# Designing a minibinder against a YokE-like PH domain

The target is a YokE-like PH domain-containing protein from Loigolactobacillus bifermentans, possibly one domain of a longer chain.

Target sequence: MLEPVSHGSIWDEVIEMNTYLEIIENQQAQFCYTNLYFTADSLQLTYTAGKQSTRRDTLDLTQIKQGIQDEFLGATRISFHYGDREYVFFSQGNGIIEYLTDHLGDQLVKIARTENAS

The site spans several strands, which carry target Tyr20, Glu22, Phe31, Phe72 and Phe90, and loops that include Leu73 and Gln92. The binder is a helical protein of 66 residues.

Starting binder: QPKVELTKEQKEFEKKMKKRYGGKFDEMFVDFAENFFGKPVSQSSENEKAAALFLFLHKLARELQQ

Backbone model:
């Protein structure tokens, strides 16, 4: 590095974002609008499930698995698994892909969408 | 709030799905959008409808890949 960075001073730079989210559990998809908030060790998702009250999921970053960034219908998509759920995010020109890649880093594997599964 | 705009690939896919389902496409979309927003489509903004269409096309694409 060119010089020591201010390692302990970046905690004030946590950025919230809002975006659309697909949650898949037991082969059932639910679409919602969510707030995302990263801390040093977690991702907090605050969303409304249909007509019900607001829900919050707190995801331990070390337990996020199978993170994938690919292309779907000409747009960038990011997905990962946590427990029995899959979380899917879609590019909408709002910076969500950059936000997620900045915070998830090496946990995401980039895959070409045209590769056939066999 | 950035506008939700479909990609070229999404527009092409939309055309294919409208041809595939005919008039049923609009019924399926309205059902999806109203469930997603919890209100009638007539009360949704143009951007909300565009977002719902975007998500609906992803839903259809996922279902057809099975």
């Amino acid at each position: 590095m060119l010089e020591p960075v201010s390692h302990g001073s970046i905690w004030d730079e946590v950025i919230e974002m809002n975006t659309y989210l697909e949650i898949i559990e037991n082969q059932q998809a639910q679409f919602c609008y969510t707030n995302l908030y990263f801390t040093a060790d977690s991702l907090q998702l605050t969303y409304t499930a249909g007509k019900q009250s607001t829900r919050r999921d707190t995801l331990d970053l070390t337990q996020i698995k199978q993170g994938i960034q690919d292309e779907f219908l000409g747009a960038t998509r990011i997905s990962f698994h946590y427990g029995d759920r899959e979380y899917v995010f879609f590019s909408q020109g709002n910076g969500i892909i950059e936000y997620l890649t900045d915070h998830l880093g090496d946990q995401l594997v980039k895959i070409a969408r045209t590769e056939n599964a066999s | 709030q950035p506008k939700v705009e479909l990609t070229k690939e999404q527009k092409e896919f939309e055309k294919k799905m409208k041809k595939r389902y005919g008039g049923k496409f609009d019924e399926m979309f309205v059902d999806f959008a109203e469930n997603f927003f919890g209100k009638p489509v007539s009360q949704s903004s143009e951007n909300e409808k565009a977002a719902a269409l975007f998500l609906f096309l992803h839903k259809l694409a996922r279902e057809l890949q099975q």

All structures and binding effects here are computed predictions, not measurements. Each step mutates the current lead, the best design so far, and is compared with it. Mutations are always in the binder.

## Helices 2 and 3 and the N-terminal loop

Q: In step 1, if Phe36→Trp goes into the binder, is the predicted complex more or less stable?

A: Less stable. Phe36, in helix 2, packs against target Tyr20, Phe31 and Cys32, while tryptophan keeps only Phe31. Binder Leu55 also loses target Tyr20, and binder Lys59 loses target Phe31. The larger ring seems to disturb its neighbours' fit, and the starting design remains the current lead.

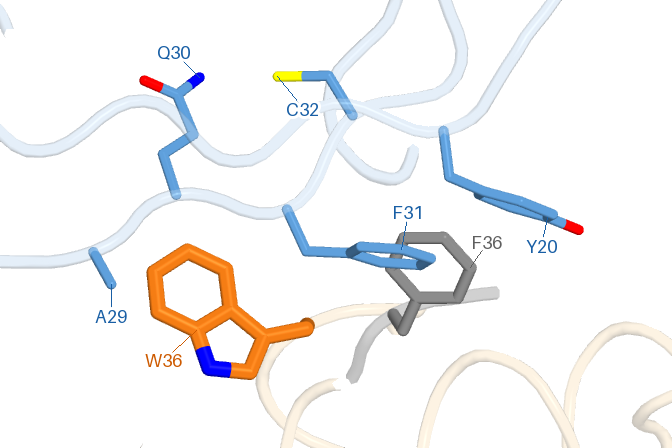
Phe36→Trp near target Tyr20, Phe31 and Cys32, with the old side chain gray, the new one orange and target residues blue. Dashes in these pictures mark polar contacts in a single prediction; the text goes by what most predictions agree on, which may be fewer bonds.

Q: True or false: step 2, Phe54→Ile with Leu57→Arg, weakens predicted binding.

A: True, and by a lot. In helix 3, Phe54 rests on target Phe90 and Gln92, whereas Leu57 only grazes target Leu73. The variant has no reliable docked position, so its contacts cannot be read. Losing the aromatic ring is a plausible cause, but the new charge could also contribute.

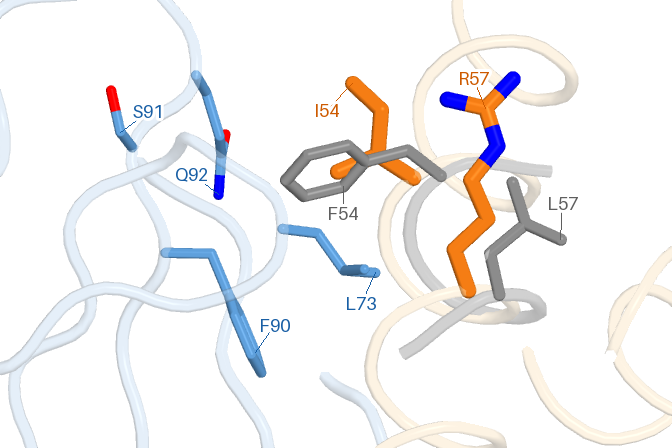
Phe54→Ile and Leu57→Arg beside target Leu73, Phe90 and Gln92.

Q: How does step 3, Thr7→Met with Gln65→Trp, change predicted affinity?

A: It probably lowers it. Thr7, in the N-terminal loop, hydrogen-bonds to the backbone of target Leu73 and packs against Gly74. Methionine lacks the hydroxyl and finds no lasting contact, and binder Glu9 loses target Gly74 too. At the end of helix 3, Gln65 brushes target Phe72, but tryptophan settles on nothing. Either mutation could be responsible.

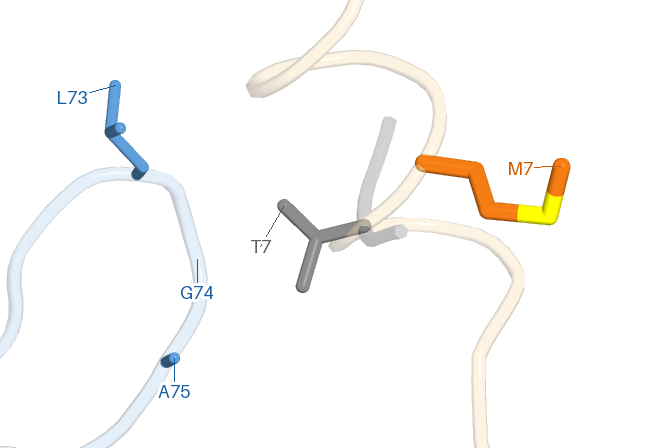
Thr7→Met beside target Leu73, Gly74 and Ala75.

Q: Can you help me understand how step 4, Pro2→Leu with Leu57→Glu, affects predicted recognition of the target?

A: Recognition suffers. Pro2 skims target Gly93, while leucine packs against Asn94. Glu57 stays at the fringe of target Leu73, as Leu57 does. Binder Phe54 gains target Ala75, but binder Gln10 loses its hydrogen bond to the target Leu73 backbone. These mixed changes do not clearly explain the decline.

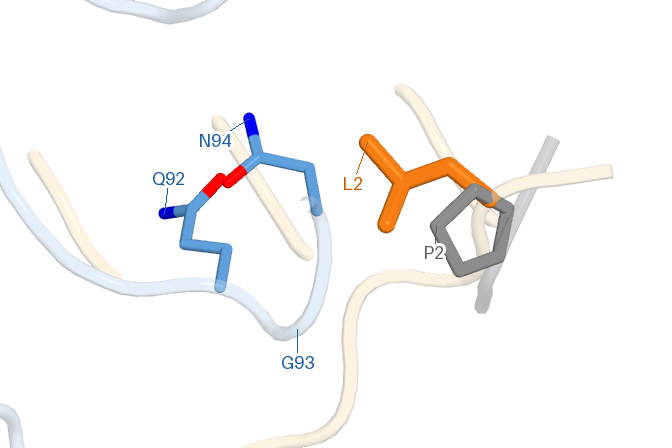
Pro2→Leu near target Gln92, Gly93 and Asn94.

## Around target Phe31, Glu22 and Leu73

Q: With Phe36→Tyr in step 5, is the modelled complex more or less stable?

A: Less stable. Tyrosine keeps target Phe31 and Cys32 but loses Tyr20. Binder His58 gains a hydrogen bond to target Glu22, while the Gln10 bond disappears. Both enlarged side chains at binder position 36 give up target Tyr20, which suggests that room here is limited.

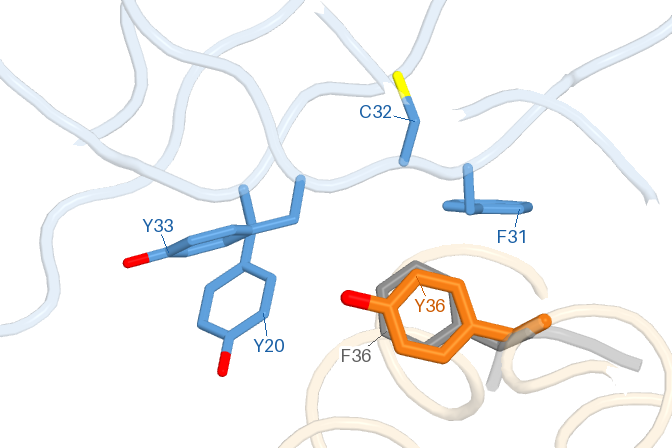
Phe36→Tyr among target Tyr20, Phe31, Cys32 and Tyr33.

Q: True or false: Lys59→Arg, in step 6, is predicted to weaken binding.

A: True. Lys59, in helix 3, lies against target Phe31, probably through its hydrocarbon stem. Arginine keeps the charge but holds no stable contact. Binder Gln1 and Thr7 pick up target Tyr33 and Ala75 respectively, and binder His58 bonds to target Arg77, while Gln10 again loses its bond. Matching the charge does not seem to preserve the fit.

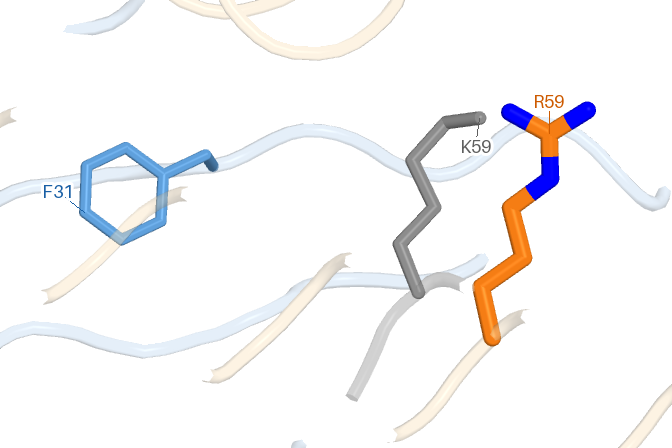
Lys59→Arg next to target Phe31.

Q: What does Arg62→Trp, in step 7, do to computed affinity?

A: It probably lowers it. Arg62, in helix 3, forms a salt bridge with target Glu22 and packs against Ile24, although it sits near the like-charged target Arg77. Tryptophan keeps only the Ile24 contact, and binder Gln10 loses its bond. The salt bridge appears to be worth more than relief from that repulsion.

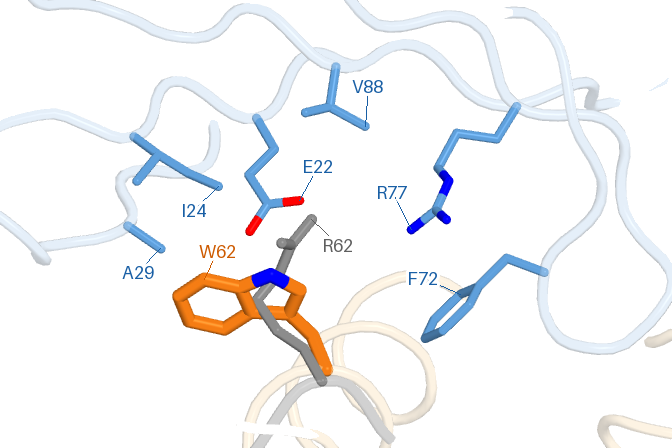
Arg62→Trp near target Glu22, Ile24 and Arg77.

Q: I wonder what Gln10→Ile, in step 8, means for modelled recognition of the target.

A: Recognition suffers. Gln10, in helix 1, both packs against target Leu73 and hydrogen-bonds to its backbone. Isoleucine keeps the packing but has no polar group for the bond, which may explain the result. A new contact between binder Pro2 and target Tyr33 does not make up for it.

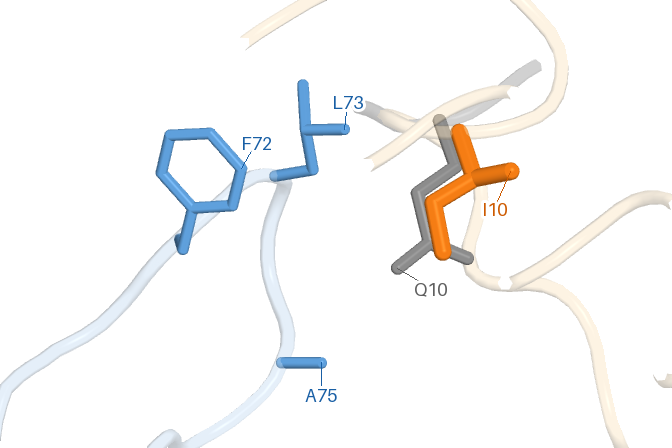
Gln10→Ile beside target Phe72, Leu73 and Ala75.

## Helix 3 and the target's aromatic face

Q: If step 9 introduces Arg62→Tyr and Gln65→Trp, is the predicted complex more or less stable?

A: Less stable. Tyr62 keeps target Ile24 but gives up the salt bridge to Glu22. Trp65 now packs against target Phe72, and binder Gln1 reaches target Tyr33, while the Gln10 bond is lost. The pattern echoes step 7 and suggests that added aromatic packing does not replace the charge pair.

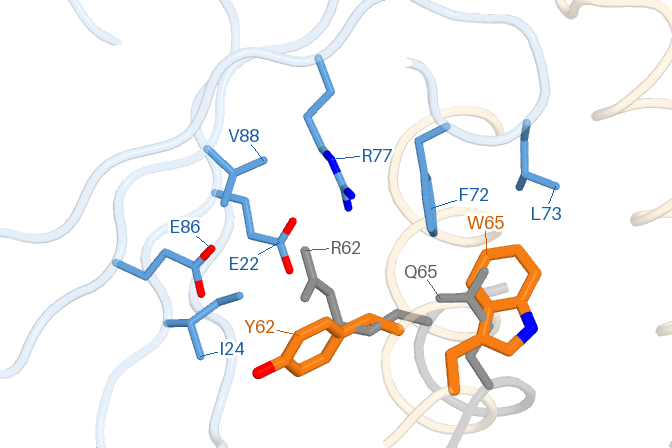
Arg62→Tyr and Gln65→Trp near target Glu22, Ile24 and Phe72.

Q: True or false: step 10, Phe54→Asp with Leu57→Glu, makes a weaker binder in the model.

A: True, far weaker. No dependable bound arrangement emerges. Two acids replace the ring on target Phe90 and Gln92 and the leucine near target Leu73, and burying charge against such a surface is generally costly. Glu57 is compatible with docking in step 4, so suspicion falls mainly on the loss of Phe54, though that is never tested alone.

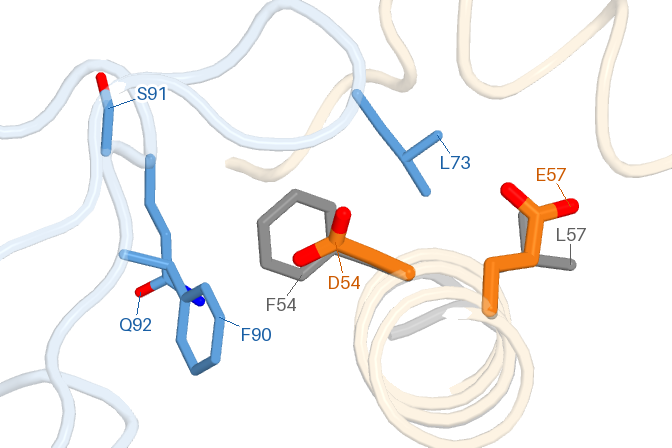
Phe54→Asp and Leu57→Glu beside target Leu73, Phe90 and Gln92.

Q: How does expected affinity respond to Glu9→Ser with Leu55→Asn in step 11?

A: It probably falls. Leu55, in helix 3, nestles among target Tyr20, Phe31 and Phe90, whereas polar asparagine makes only glancing contact with Tyr20, Phe31 and Gln92. In helix 1, serine keeps Glu9's contact with target Leu73 but loses Gly74. Binder Phe37 and Phe54 gain target Tyr20 and Ala75 respectively, and the Gln10 bond goes. Poorer filling of the aromatic patch is a likely contributor.

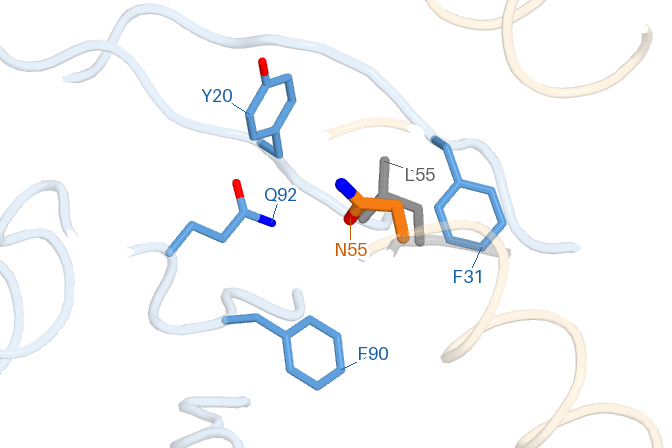
Leu55→Asn among target Tyr20, Phe31, Phe90 and Gln92.

## Helix 2 and the loop that follows it

Q: Could you explain the effect of step 12, Phe36→Leu with Gly38→Tyr, on predicted recognition?

A: Recognition improves, and this variant becomes the current lead. Leucine keeps target Tyr20, Phe31 and Cys32 with less bulk. Gly38 has no lasting target contact, but tyrosine reaches from this loop to pack against target Thr48, Gly50 and Lys51 and hydrogen-bond to the Gly50 backbone.

Binder Pro2, Thr7 and Phe37 also gain packing against target Gly93, Ala75 and Tyr20 respectively. The wider footprint plausibly helps, but neither mutation can be credited alone. The Gln10 bond is lost here too, so its absence need not mean a poorer design.

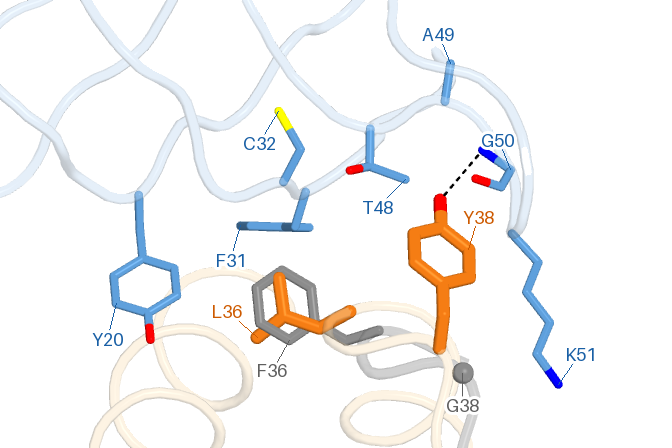
Phe36→Leu and Gly38→Tyr with target Tyr20, Phe31, Cys32, Thr48, Gly50 and Lys51.

Q: If Phe32→Met and Gln65→Tyr are added in step 13, is the computed complex more or less stable?

A: Much less stable. Met32, in helix 2, still packs against target Phe31, though the pairing of two rings is gone. Gln65 rests on target Phe72 in the current lead, whereas tyrosine leaves it and just grazes target Asn116. These modest contact changes do not account for so large a drop.

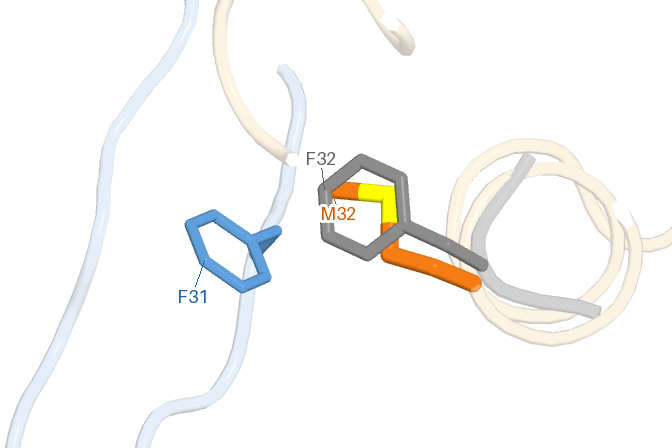
Phe32→Met against target Phe31.

## Helix 3 and the binder's N-terminus

Q: True or false: Ala61→Thr, in step 14, weakens predicted binding.

A: True. Ala61, in helix 3, now fits against both target Phe72 and Leu73, and threonine keeps only Phe72. Binder Pro2 loses target Gly93, and binder Glu9 loses target Gly74. A branched side chain may be too bulky here, and threonine also favours helices less than alanine does.

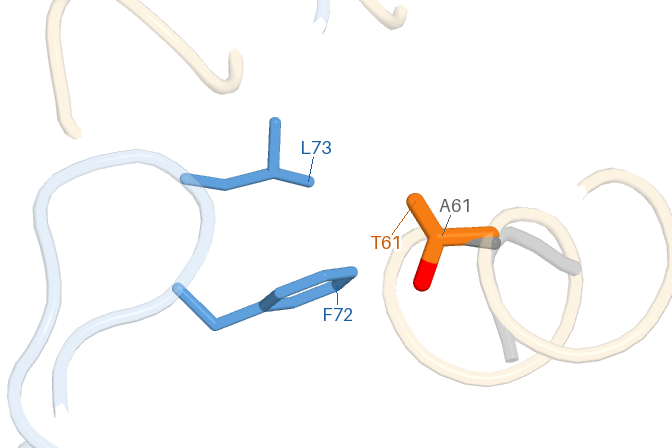
Ala61→Thr beside target Phe72 and Leu73.

Q: How does His58→Gln, in step 15, change modelled affinity?

A: It probably raises it, and the mutation joins the current lead. His58, in helix 3, packs against target Phe72 and Phe90. Glutamine keeps Phe90, adds Leu73 and hydrogen-bonds to the Phe72 backbone. Its flexible amide seems able to satisfy a backbone group while the rest of the side chain stays packed.

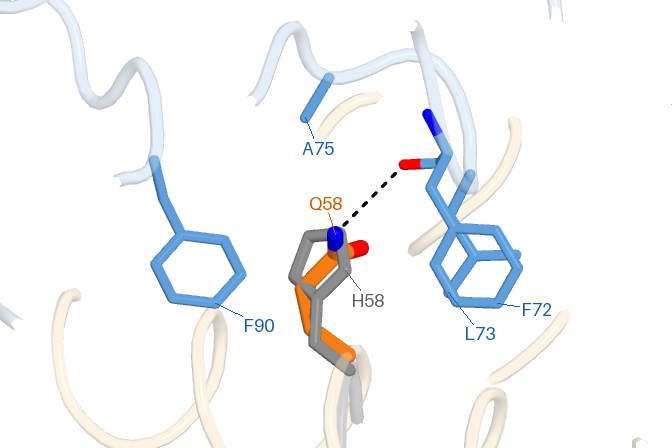
His58→Gln among target Phe72, Leu73, Ala75 and Phe90.

Q: I wonder how step 16, Leu55→Gln with Arg62→Asp, affects predicted recognition.

A: Recognition suffers badly, and the model cannot place the binder with confidence. A polar amide replaces the leucine among target Tyr20, Phe31 and Phe90, and an acid replaces the salt-bridge partner of the acidic target Glu22. Both changes look unfavourable, but their shares cannot be separated.

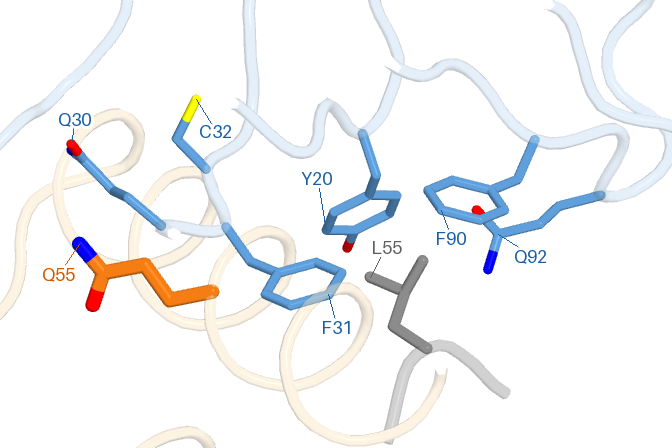
Leu55→Gln near target Tyr20, Phe31 and Phe90, with the variant laid onto the earlier design's pose.

Q: With Pro2→Gln in step 17, is the predicted complex more or less stable?

A: About equally stable. Pro2 packs against target Gly93 and Asn94, and glutamine hydrogen-bonds to their backbones instead. The exchange looks even, perhaps because water competes for bonds near the chain end. The current lead keeps its proline.

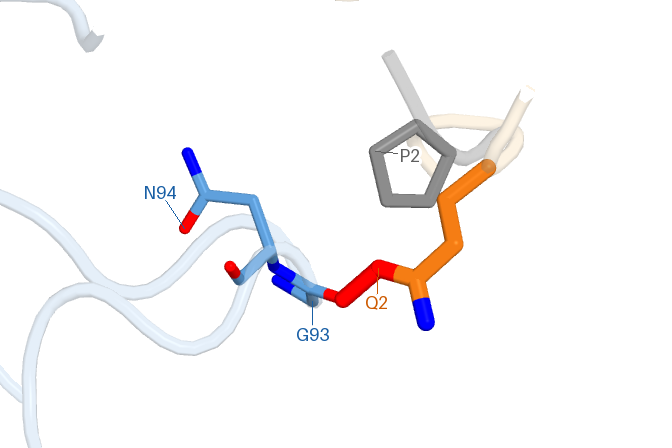
Pro2→Gln beside target Gly93 and Asn94.

## What this target wants from a binder

The best design comes from step 15 and carries Phe36→Leu, Gly38→Tyr and His58→Gln. It is predicted to bind far better than the starting design, with a confidently modelled interface.

Final binder: QPKVELTKEQKEFEKKMKKRYGGKFDEMFVDFAENLFYKPVSQSSENEKAAALFLFLQKLARELQQ

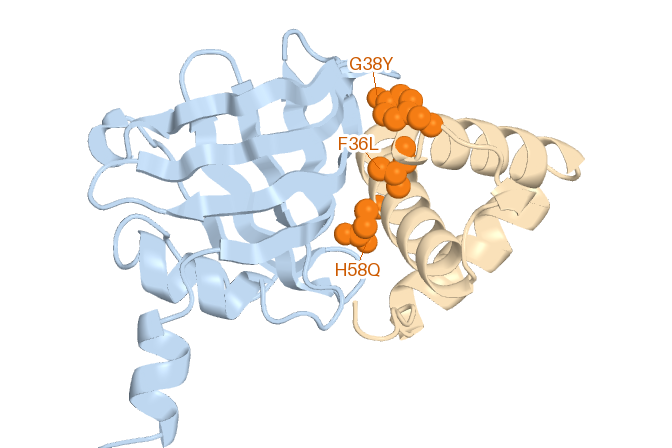
The whole final complex, with the target pale blue, the binder pale orange and side chains that differ from the start as orange spheres.

The predictions favor a hydrophobic centre, with binder Phe32, Leu36, Phe54 and Leu55 covering target Tyr20, Phe31 and Phe90. They favor Leu36 together with Tyr38, which extends the interface to the target's Thr48–Lys51 stretch. Small Ala61 suits target Phe72 and Leu73, and Lys59 suits target Phe31.

Around that centre, they favor polar groups with definite partners: binder Arg62 for target Glu22, and binder Gln58 and Thr7 for the backbones of target Phe72 and Leu73. Glutamine is preferred to isoleucine at binder position 10, while position 2 accepts proline or glutamine.

The predictions argue against larger rings at binder position 36, threonine at 61, arginine at 59 and giving up the positive charge at 62. With less certainty, because these mutations come in pairs, they also discourage replacing Phe54, making position 55 polar, swapping Thr7 for methionine, changing Phe32 or placing large aromatics at 65.